Designing a minibinder for a Diaporthales cytochrome P450

The target is cytochrome P450 from Diaporthales, possibly a single domain of it.

Target sequence: MYKMITAIAALSAAVVGVTARPSIVQSRATASNFSLFAYGLSTDSEIGGYPIFYYEGLSYIANPAKVNYTSGYVLFTEGTDDTTQWVANPLTTRNEPWSESLFYVPAVAGPTGFYKPDIRMVTEDAIITTGFTFYGETAMLSINGSLYTEWYAVKTGVDGLWSVGWNATGAGVTDAELITVRGVVPPNVVYPDKSEQSL

Starting binder sequence: MIPFKSKEDRKAFMRWVRKKVPIYKKEAEEYAKDDPELLKEIKEKYEQAKKDATNPDLSPEEQARAFDRFFVYLTYVLLRLKKAQ

This is the structural model for those sequences.
């Protein structure tokens, strides 16, 4: 499935009216720190710009008025050797077993999460850790010059708490809500001084 | 553990996970039907989660996370197996 998607289905799923590489925002390129926030696409959505956080290897979002999990909030940075990788660290603490993990989407469909080779069982060919970029502020996956946004959220049994997924197949996901993910510069970033990286 | 506002919310999350576990486990076992080593691993991880979930030597939070960790394991297995299709 995913091999055909990378060659054929990517064209049909990638057409979002975008024909160019992600915008080159010079201030973004020099300020490599950001957070990711999810926004619901449906008119009924309860998801109004909630931060993506880490829990037990997977990605979640929560209404902070209902679930406040700041220890799982993520400070993202672009990888130093590959700026299309998104490296994850705890926003509110610097020493967790998941520090310096790579954000990923599944190669086919499923939850998004955080990968570290020596502490996870997921294989590298089941996930995608490269090609992440922005079109404006919108988080996207770039594959062979095409931009994709296939994010979705699934309600948990807890009000105000969703799991985050990615579905490259283009098929509908039952009980899932389509979302947009946007990058936001963390508070206290001062250009050209990046003193807030240690938060 | 996610710091829920109430014990009722924490229990609801645990019920959601526990509903997902048997579904994901069955799916993973079906995909792994011709892989006896993976089937053994899935069974061993499941039995360990059951032991941890009721182990009085573990804190209530550690007991509650036993099935969260197994759920994550099943998710990783399914990511790999769906890629093979």
């Amino acid at each position: 499935m995913y091999k055909m998607i990378t060659a054929i289905a990517a064209l049909s799923a990638a057409v979002v009216g975008v024909t160019a590489r992600p915008s080159i925002v010079q201030s973004r390129a020099t300020a490599s720190n950001f957070s990711l926030f999810a926004y619901g696409l449906s008119t009924d959505s309860e998801i109004g710009g909630y931060p993506i956080f880490y829990y037990e290897g997977l990605s979640y979002i929560a209404n902070p008025a209902k679930v406040n999990y700041t220890s799982g909030y993520v400070l993202f940075t672009e990888g130093t050797d590959d700026t299309t990788q998104w490296v994850a660290n705890p926003l509110t603490t610097r020493n967790e077993p998941w520090s310096e993990s790579l954000f990923y989407v599944p190669a086919v469909a499923g939850p998004t999460g955080f990968y570290k080779p020596d502490i996870r069982m997921v294989t590298e060919d089941a996930i995608i850790t490269t090609g992440f970029t922005f079109y404006g502020e919108t988080a996207m996956l770039s594959i062979n010059g095409s931009l994709y946004t296939e994010w979705y959220a699934v309600k948990t049994g807890v009000d105000g708490l969703w799991s985050v997924g990615w579905n490259a197949t283009g098929a509908g996901v039952t009980d899932a809500e389509l979302i947009t993910v946007r990058g936001v510069v963390p508070p206290n970033v001062v250009y050209p001084d990046k003193s807030e990286q240690s938060l | 553990m996610i710091p829920f506002k109430s014990k009722e919310d924490r229990k609801a999350f645990m019920r959601w996970v526990r509903k997902k576990v048997p579904i994901y486990k069955k799916e993973a076992e079906e995909y792994a039907k011709d892989d006896p080593e993976l089937l053994k691993e899935i069974k061993e991880k499941y039995e360990q989660a059951k032991k941890d979930a009721t182990n009085p030597d573990l804190s209530p939070e550690e007991q509650a996370r036993a099935f969260d960790r197994f759920f994550v394991y099943l998710t990783y297995v399914l990511l790999r197996l769906k890629k093979a299709q």

All structures and outcomes here are computed predictions, untested by experiment.

1. Q: Where does the binder variant D68→Y stand relative to the starting design in binding the target? A: Far ahead, by prediction. In binder helix 3, D68 hydrogen-bonds to target Y55. The tyrosine hydrogen-bonds to the target's Y55 backbone and to Y60, and lies against Y55 and E56. It probably helps by offering both a ring and a hydroxyl while removing a negative charge near the acidic E56. Elsewhere, binder R69 gains a salt bridge with target E56 and binder K83 reaches target V108, while the binder's I2 and P3 leave target Y69 and its F13 leaves target T156. This variant becomes the working design.

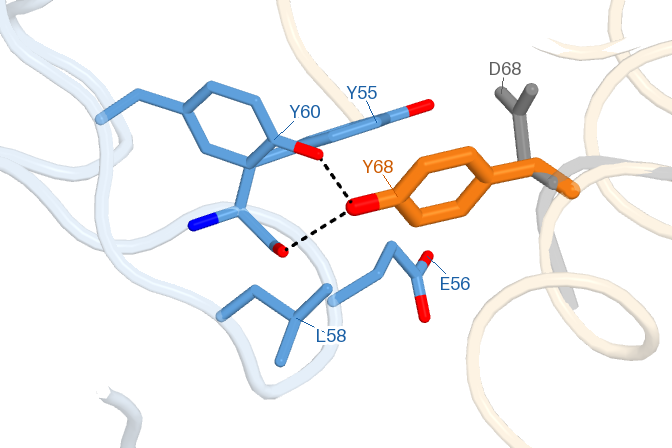
Binder D68→Y beside target Y55, E56, L58 and Y60, with the old side chain gray, the new one orange and target residues blue. Each close-up shows one of several predicted models, with close polar atoms joined by dashes; the text goes by what most predictions agree on, which may be fewer bonds.

2. Q: Put plainly, does W16→F help or harm binding? A: It harms predicted binding. In binder helix 1, W16 rests against target Y60, T156 and S163 and hydrogen-bonds to the backbone of target K155. Phenylalanine keeps only the T156 contact, likely because it is smaller and has no ring NH to donate a hydrogen bond. The working design stays as it is.

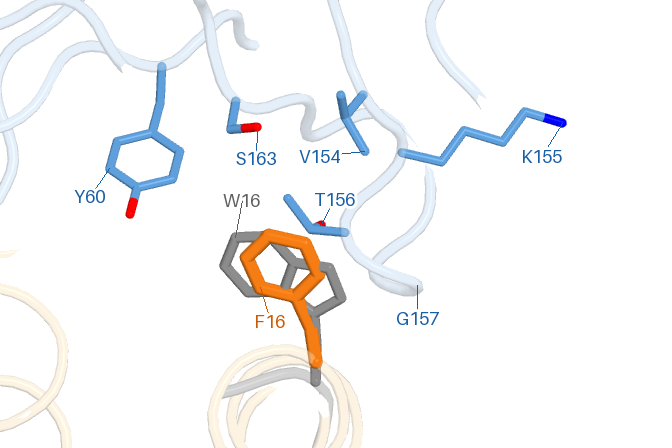
Binder W16→F near target Y60, K155, T156 and S163.

3. Q: Does binding get worse or better with F13→L, W16→S, R69→A and F71→W? A: Far worse, the prediction says. In the working design, F13 nestles among target Y55, Y60, V158 and L161, and W16 covers the neighbouring patch. Binder R69 pairs with target E56, while binder F71 grazes target L58 and Y60. The variant cannot be placed reliably on the target, so its contacts are unknown. Losing both helix 1 rings is a plausible cause, though no replacement is isolated. None is kept.

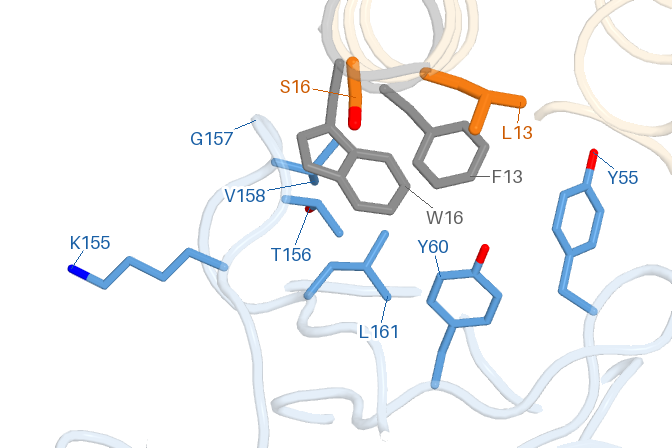
Binder W16→S and F13→L, laid onto the earlier design's pose, near target Y55, Y60, T156, V158 and L161.

4. Q: Do K5→I, R65→Y, T75→F and Y76→L damage the interface? A: Yes, binding is expected to suffer greatly. K5, in the binder's opening loop, hydrogen-bonds to the target's A65 backbone and touches its K66. Along binder helix 3, R65 forms a salt bridge with target E56, T75 meets target P111, and Y76 lies on target M121 and V122. No dependable arrangement emerges for the variant. Lost charge pairing or crowding at P111 could contribute, and the set is dropped.

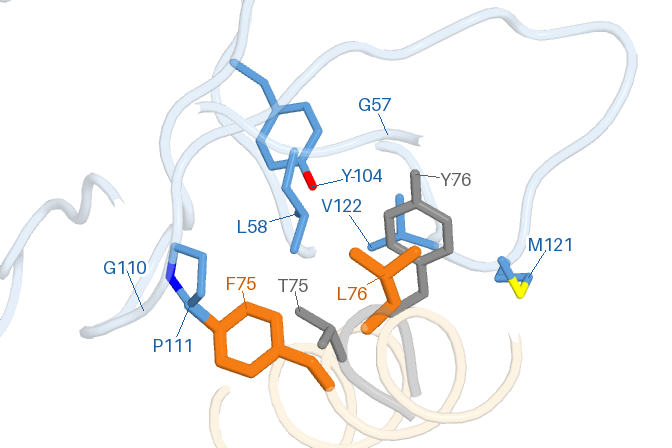
Binder Y76→L and T75→F with target L58, Y104, P111, M121 and V122.

5. Q: Which binds more strongly, the working design or a variant with K5→R, W16→F, F67→Q and L79→I? A: The variant is predicted to be stronger. In binder helix 3, I79 keeps the leucine's contacts with target Y104 and P106 and adds A126, while binder K82 now reaches target V108. Binder R5 does what the lysine did, F16 again holds only target T156, and position 67 makes no lasting target contact before or after. Isoleucine's branching may suit its nonpolar patch, but the credit cannot be divided. Since W16→F alone is unfavorable, the others seem to compensate for it. All four enter the working design.

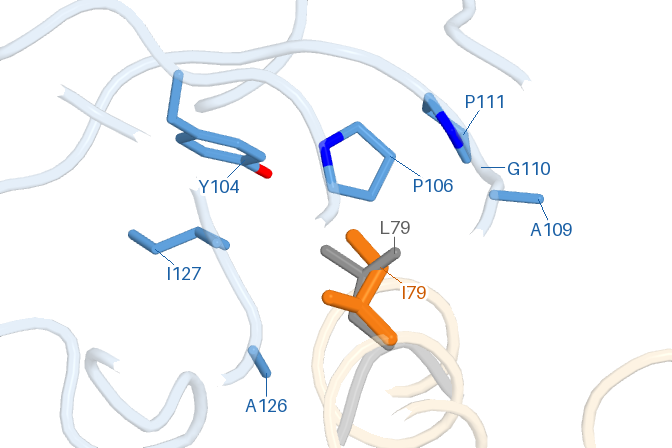
Binder L79→I among target Y104, P106, P111, A126 and I127.

6. Q: Where does R69→K stand relative to the working design? A: About level in predicted binding. In binder helix 3, R69 forms a salt bridge with target E56, whereas lysine only brushes it. The bridge may be dispensable because the positive charge remains and binder R65 also pairs with E56. R69 stays.

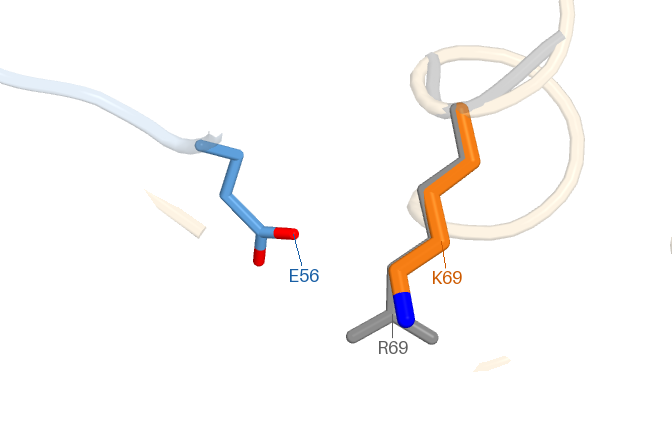
Binder R69→K beside target E56.

7. Q: Do I2→A, D9→E, F16→L and I79→R help or harm binding? A: They harm it severely, as modelled. Binder I2 sits against target F53, Y55 and L161, binder D9 against target V158, and binder F16 against target T156. I79 occupies the target's Y104, P106 and A126 patch. The variant's position on the target is uncertain, but trimming nonpolar side chains and bringing a charge to that patch could both be costly. The working design is unchanged.

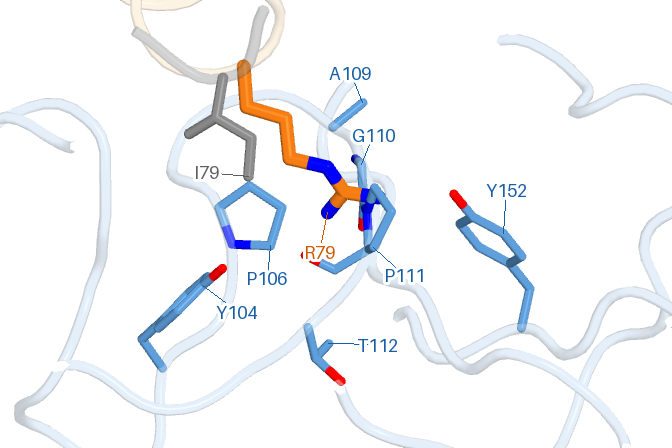
Binder I79→R, laid onto the earlier design's pose, near target Y104, P106, A109 and P111.

8. Q: Can you tell me whether binding gets worse or better with F16→L alone? A: Much worse, by computation. Leucine still touches target T156, and binder F13 regains target V158. However, binder F4 loses target L161, binder Y68 no longer rests against target Y60, and binder I79 loses target Y104. Such scattered losses suggest that a broad, flat ring at position 16 helps seat the whole binder. F16 is retained.

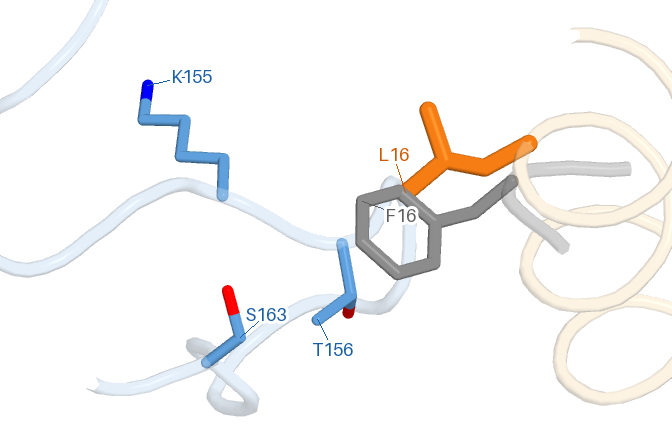
Binder F16→L near target K155, T156 and S163.

9. Q: Would F13→L, F16→A, Y73→R and K82→I damage the interface? A: Yes, predicted binding falls sharply. Beforehand, the binder's F13 contacts target Y60 and L161, its F16 target T156, its Y73 target M121, and its K82 target V108. The variant gives no trustworthy complex to compare. Removing the ring at position 16 again accompanies a large loss, though the other replacements may share the blame. None is carried forward.

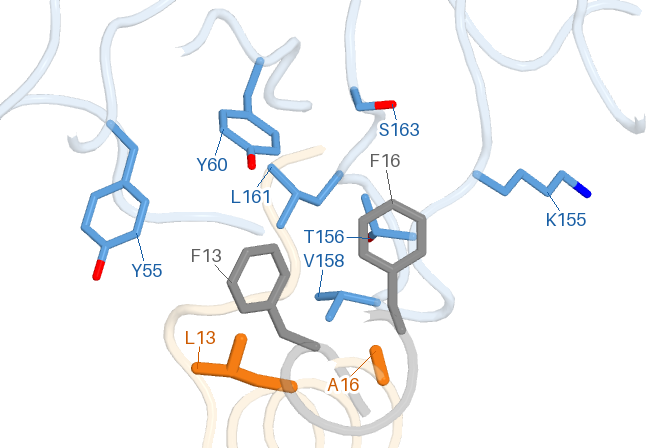
Binder F13→L and F16→A, laid onto the earlier design's pose, near target Y55, Y60, T156 and L161.

10. Q: Rank P22→L against the working design: which binds more strongly? A: The variant appears stronger in the prediction. Position 22, in binder helix 1, makes no persistent target contact as either residue. Elsewhere, binder F71 settles against target L58, while binder M1 stops packing against target Y55 and binder K83 leaves target V108. These shifts do not clearly explain the gain. Proline lacks the backbone NH that helices use for hydrogen bonding, so leucine may steady this helix. L22 joins the working design.

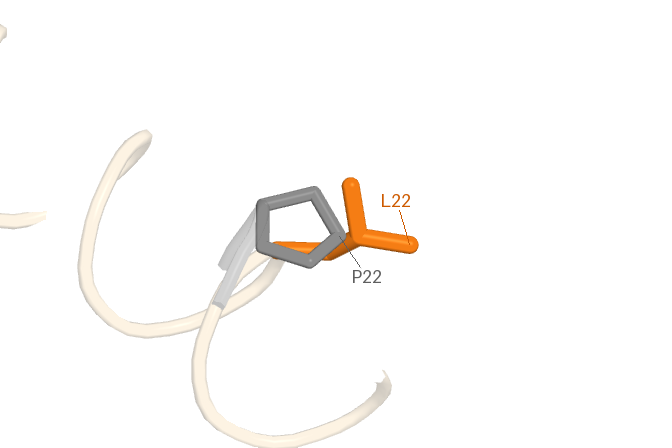
Binder P22→L, with no target residue close enough to be drawn.

11. Q: Where does a variant with R5→L, D9→W, V72→L and K82→V stand? A: Behind the working design in modelled binding. Binder R5 hydrogen-bonds to the backbone of target A65 and K66, and leucine lets go of that loop. The binder's W9, L72 and V82 keep their predecessors' target partners, V158, L58 and V108 respectively. Binder K83 gains target A107, but binder I2 and F4 lose target F53 and V158 respectively. The bulky W9 may disturb the binder's opening loop, although its effect is not isolated. The set is discarded.

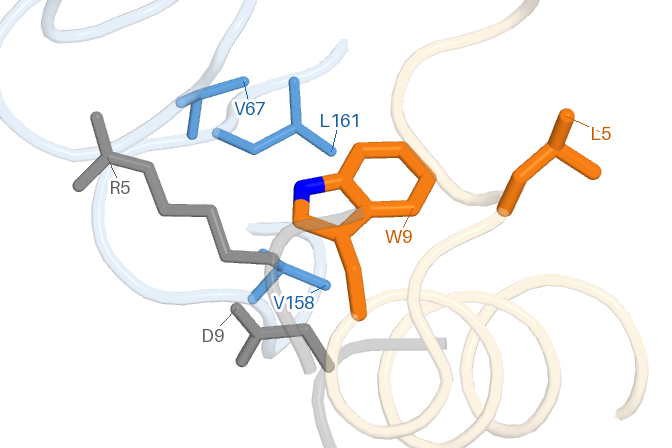
Binder R5→L and D9→W, with the old binder laid onto the new pose, near target V67, V158 and L161.

12. Q: In plain terms, do F16→I, Y24→K, R65→Y and Y68→E help or harm? A: They do great harm to predicted binding. Binder Y24 only skims target P111, but the others have firmer roles: F16 on target T156, R65 paired with target E56, and Y68 hydrogen-bonded to target Y55 and Y60. The new contacts cannot be read with confidence. Removing a positive charge and adding a negative one near E56 may cause repulsion, on top of the lost rings. Nothing is adopted.

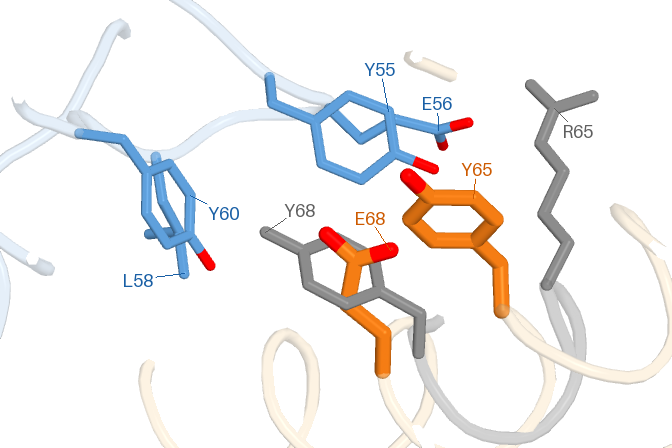
Binder Y68→E and R65→Y, laid onto the earlier design's pose, beside target Y55, E56, L58 and Y60.

13. Q: Does binding get worse or better with R5→E? A: Most likely neither, as the prediction is about the same. Glutamate gives up the arginine's hydrogen bonds to the backbone of target A65 and K66, while binder K83 regains target V108. Tolerance of a charge reversal suggests that these loop bonds add little, and that their loss alone is unlikely to explain variant 11. The working design keeps R5.

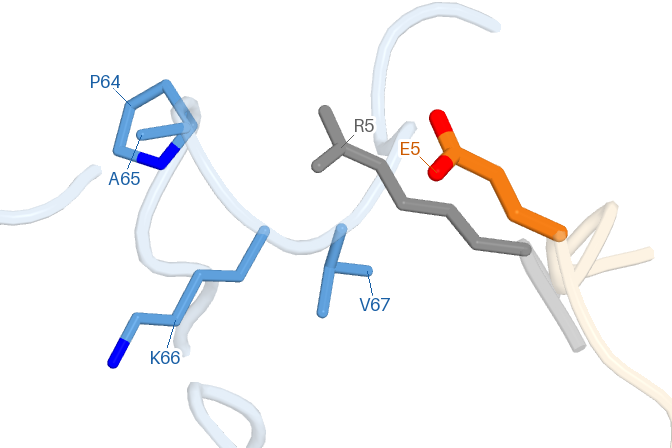
Binder R5→E by target P64, A65, K66 and V67.

14. Q: Do R5→K, F13→W, Y68→M and Y76→T damage the interface? A: Yes, computed binding suffers heavily. No reliable placement is found, leaving only the old contacts as a guide. Methionine cannot reproduce the hydroxyl that binder Y68 offers near target Y55 and Y60. Threonine may fall short of target M121 and V122, and tryptophan may crowd target Y60 and L161. Lysine, present at binder position 5 earlier, is the least likely culprit. All are set aside.

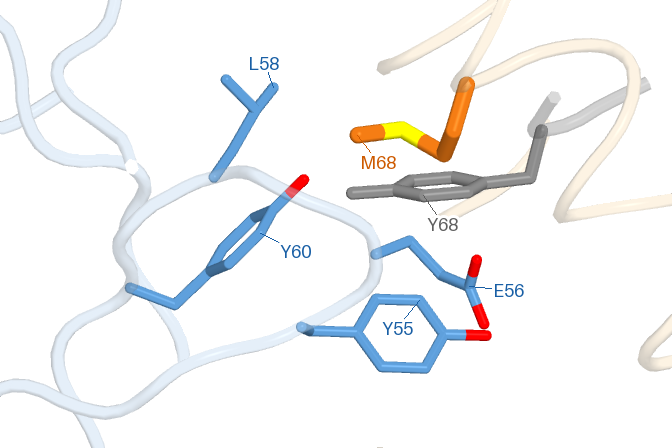
Binder Y68→M with target Y55, E56, L58 and Y60.

15. Q: Which binds more strongly, a variant with D9→H, Y68→F, Y76→F and K82→H or the working design? A: The working design, by a wide predicted margin. Its D9 and K82 touch target V158 and V108 respectively, its Y68 hydrogen-bonds to target Y55 and Y60, and its Y76 covers target M121 and V122. How the variant sits is unresolved. Both phenylalanines keep a ring but lack the hydroxyl, which hints that Y68's hydrogen bonds matter, though the other replacements could also be responsible. The working design stands.

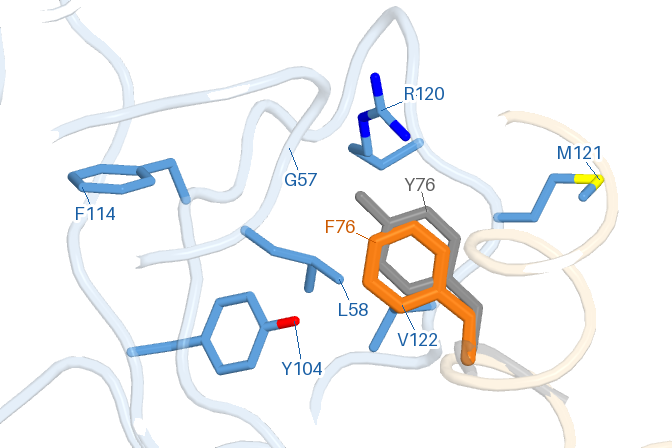
Binder Y76→F near target L58, Y104, M121 and V122.

16. Q: Where does I2→T stand relative to the working design? A: Roughly level, as predicted. In the binder's opening loop, I2 lies against target F53, Y55 and L161, whereas the smaller, more polar threonine just grazes target Y55 and N68. Binder M1 loses its backbone hydrogen bond to target Y55 but meets target S71, and binder F4 loses target V158. Binder P3 shifts from target N68 onto F53 and Y55, perhaps making up for the isoleucine. I2 is kept.

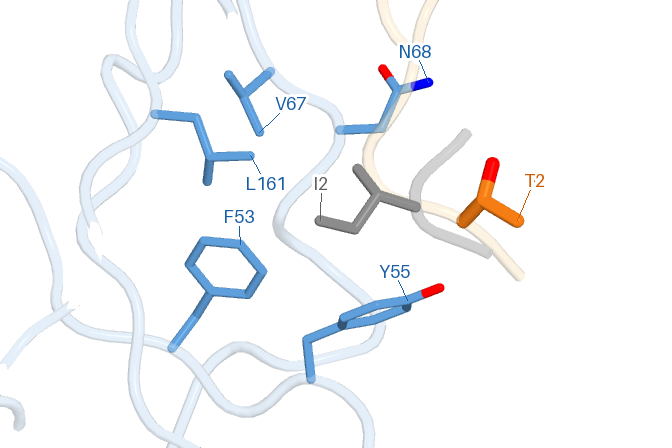
Binder I2→T near target F53, Y55, N68 and L161.

The best design overall carries K5→R, W16→F, P22→L, F67→Q, D68→Y and L79→I. It is predicted to bind far better than the start, with a confidently modelled interface.

Final sequence: MIPFRSKEDRKAFMRFVRKKVLIYKKEAEEYAKDDPELLKEIKEKYEQAKKDATNPDLSPEEQARAQYRFFVYLTYVLIRLKKAQ

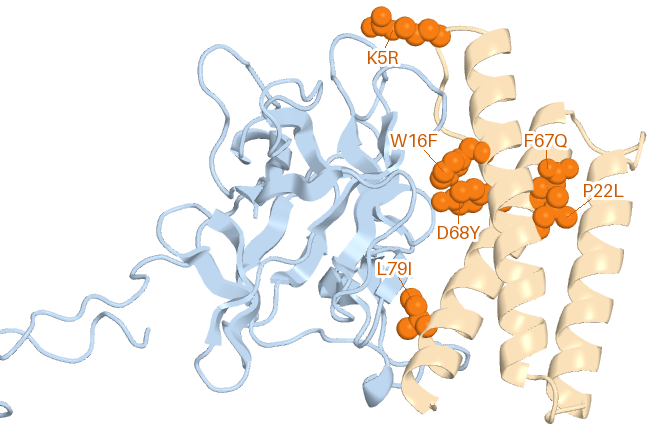
The whole final complex, with the target pale blue, the binder pale orange and side chains that differ from the start as orange spheres.

The predictions favor, above all, a tyrosine at binder position 68, offering a ring and a hydroxyl to the target's Y55, E56 and Y60 patch. They also favor an aromatic residue at binder position 16, against target T156: in single replacements, tryptophan beats phenylalanine, which far outdoes leucine. Away from the interface, they prefer leucine to proline at position 22.

Evidence from combined replacements is less certain. It supports binder F13 against target Y60 and L161, a positive charge at binder position 65 near target E56, binder Y76 over target M121 and V122, and a branched nonpolar side chain at binder position 79 against target Y104 and P106. The binder tolerates threonine at 2, glutamate at 5 and lysine at 69, each tried separately. The predictions argue against losing the ring at 16 and, more tentatively, against replacing F13, Y68 or Y76, putting an acid beside target E56, or placing a charge at binder position 79.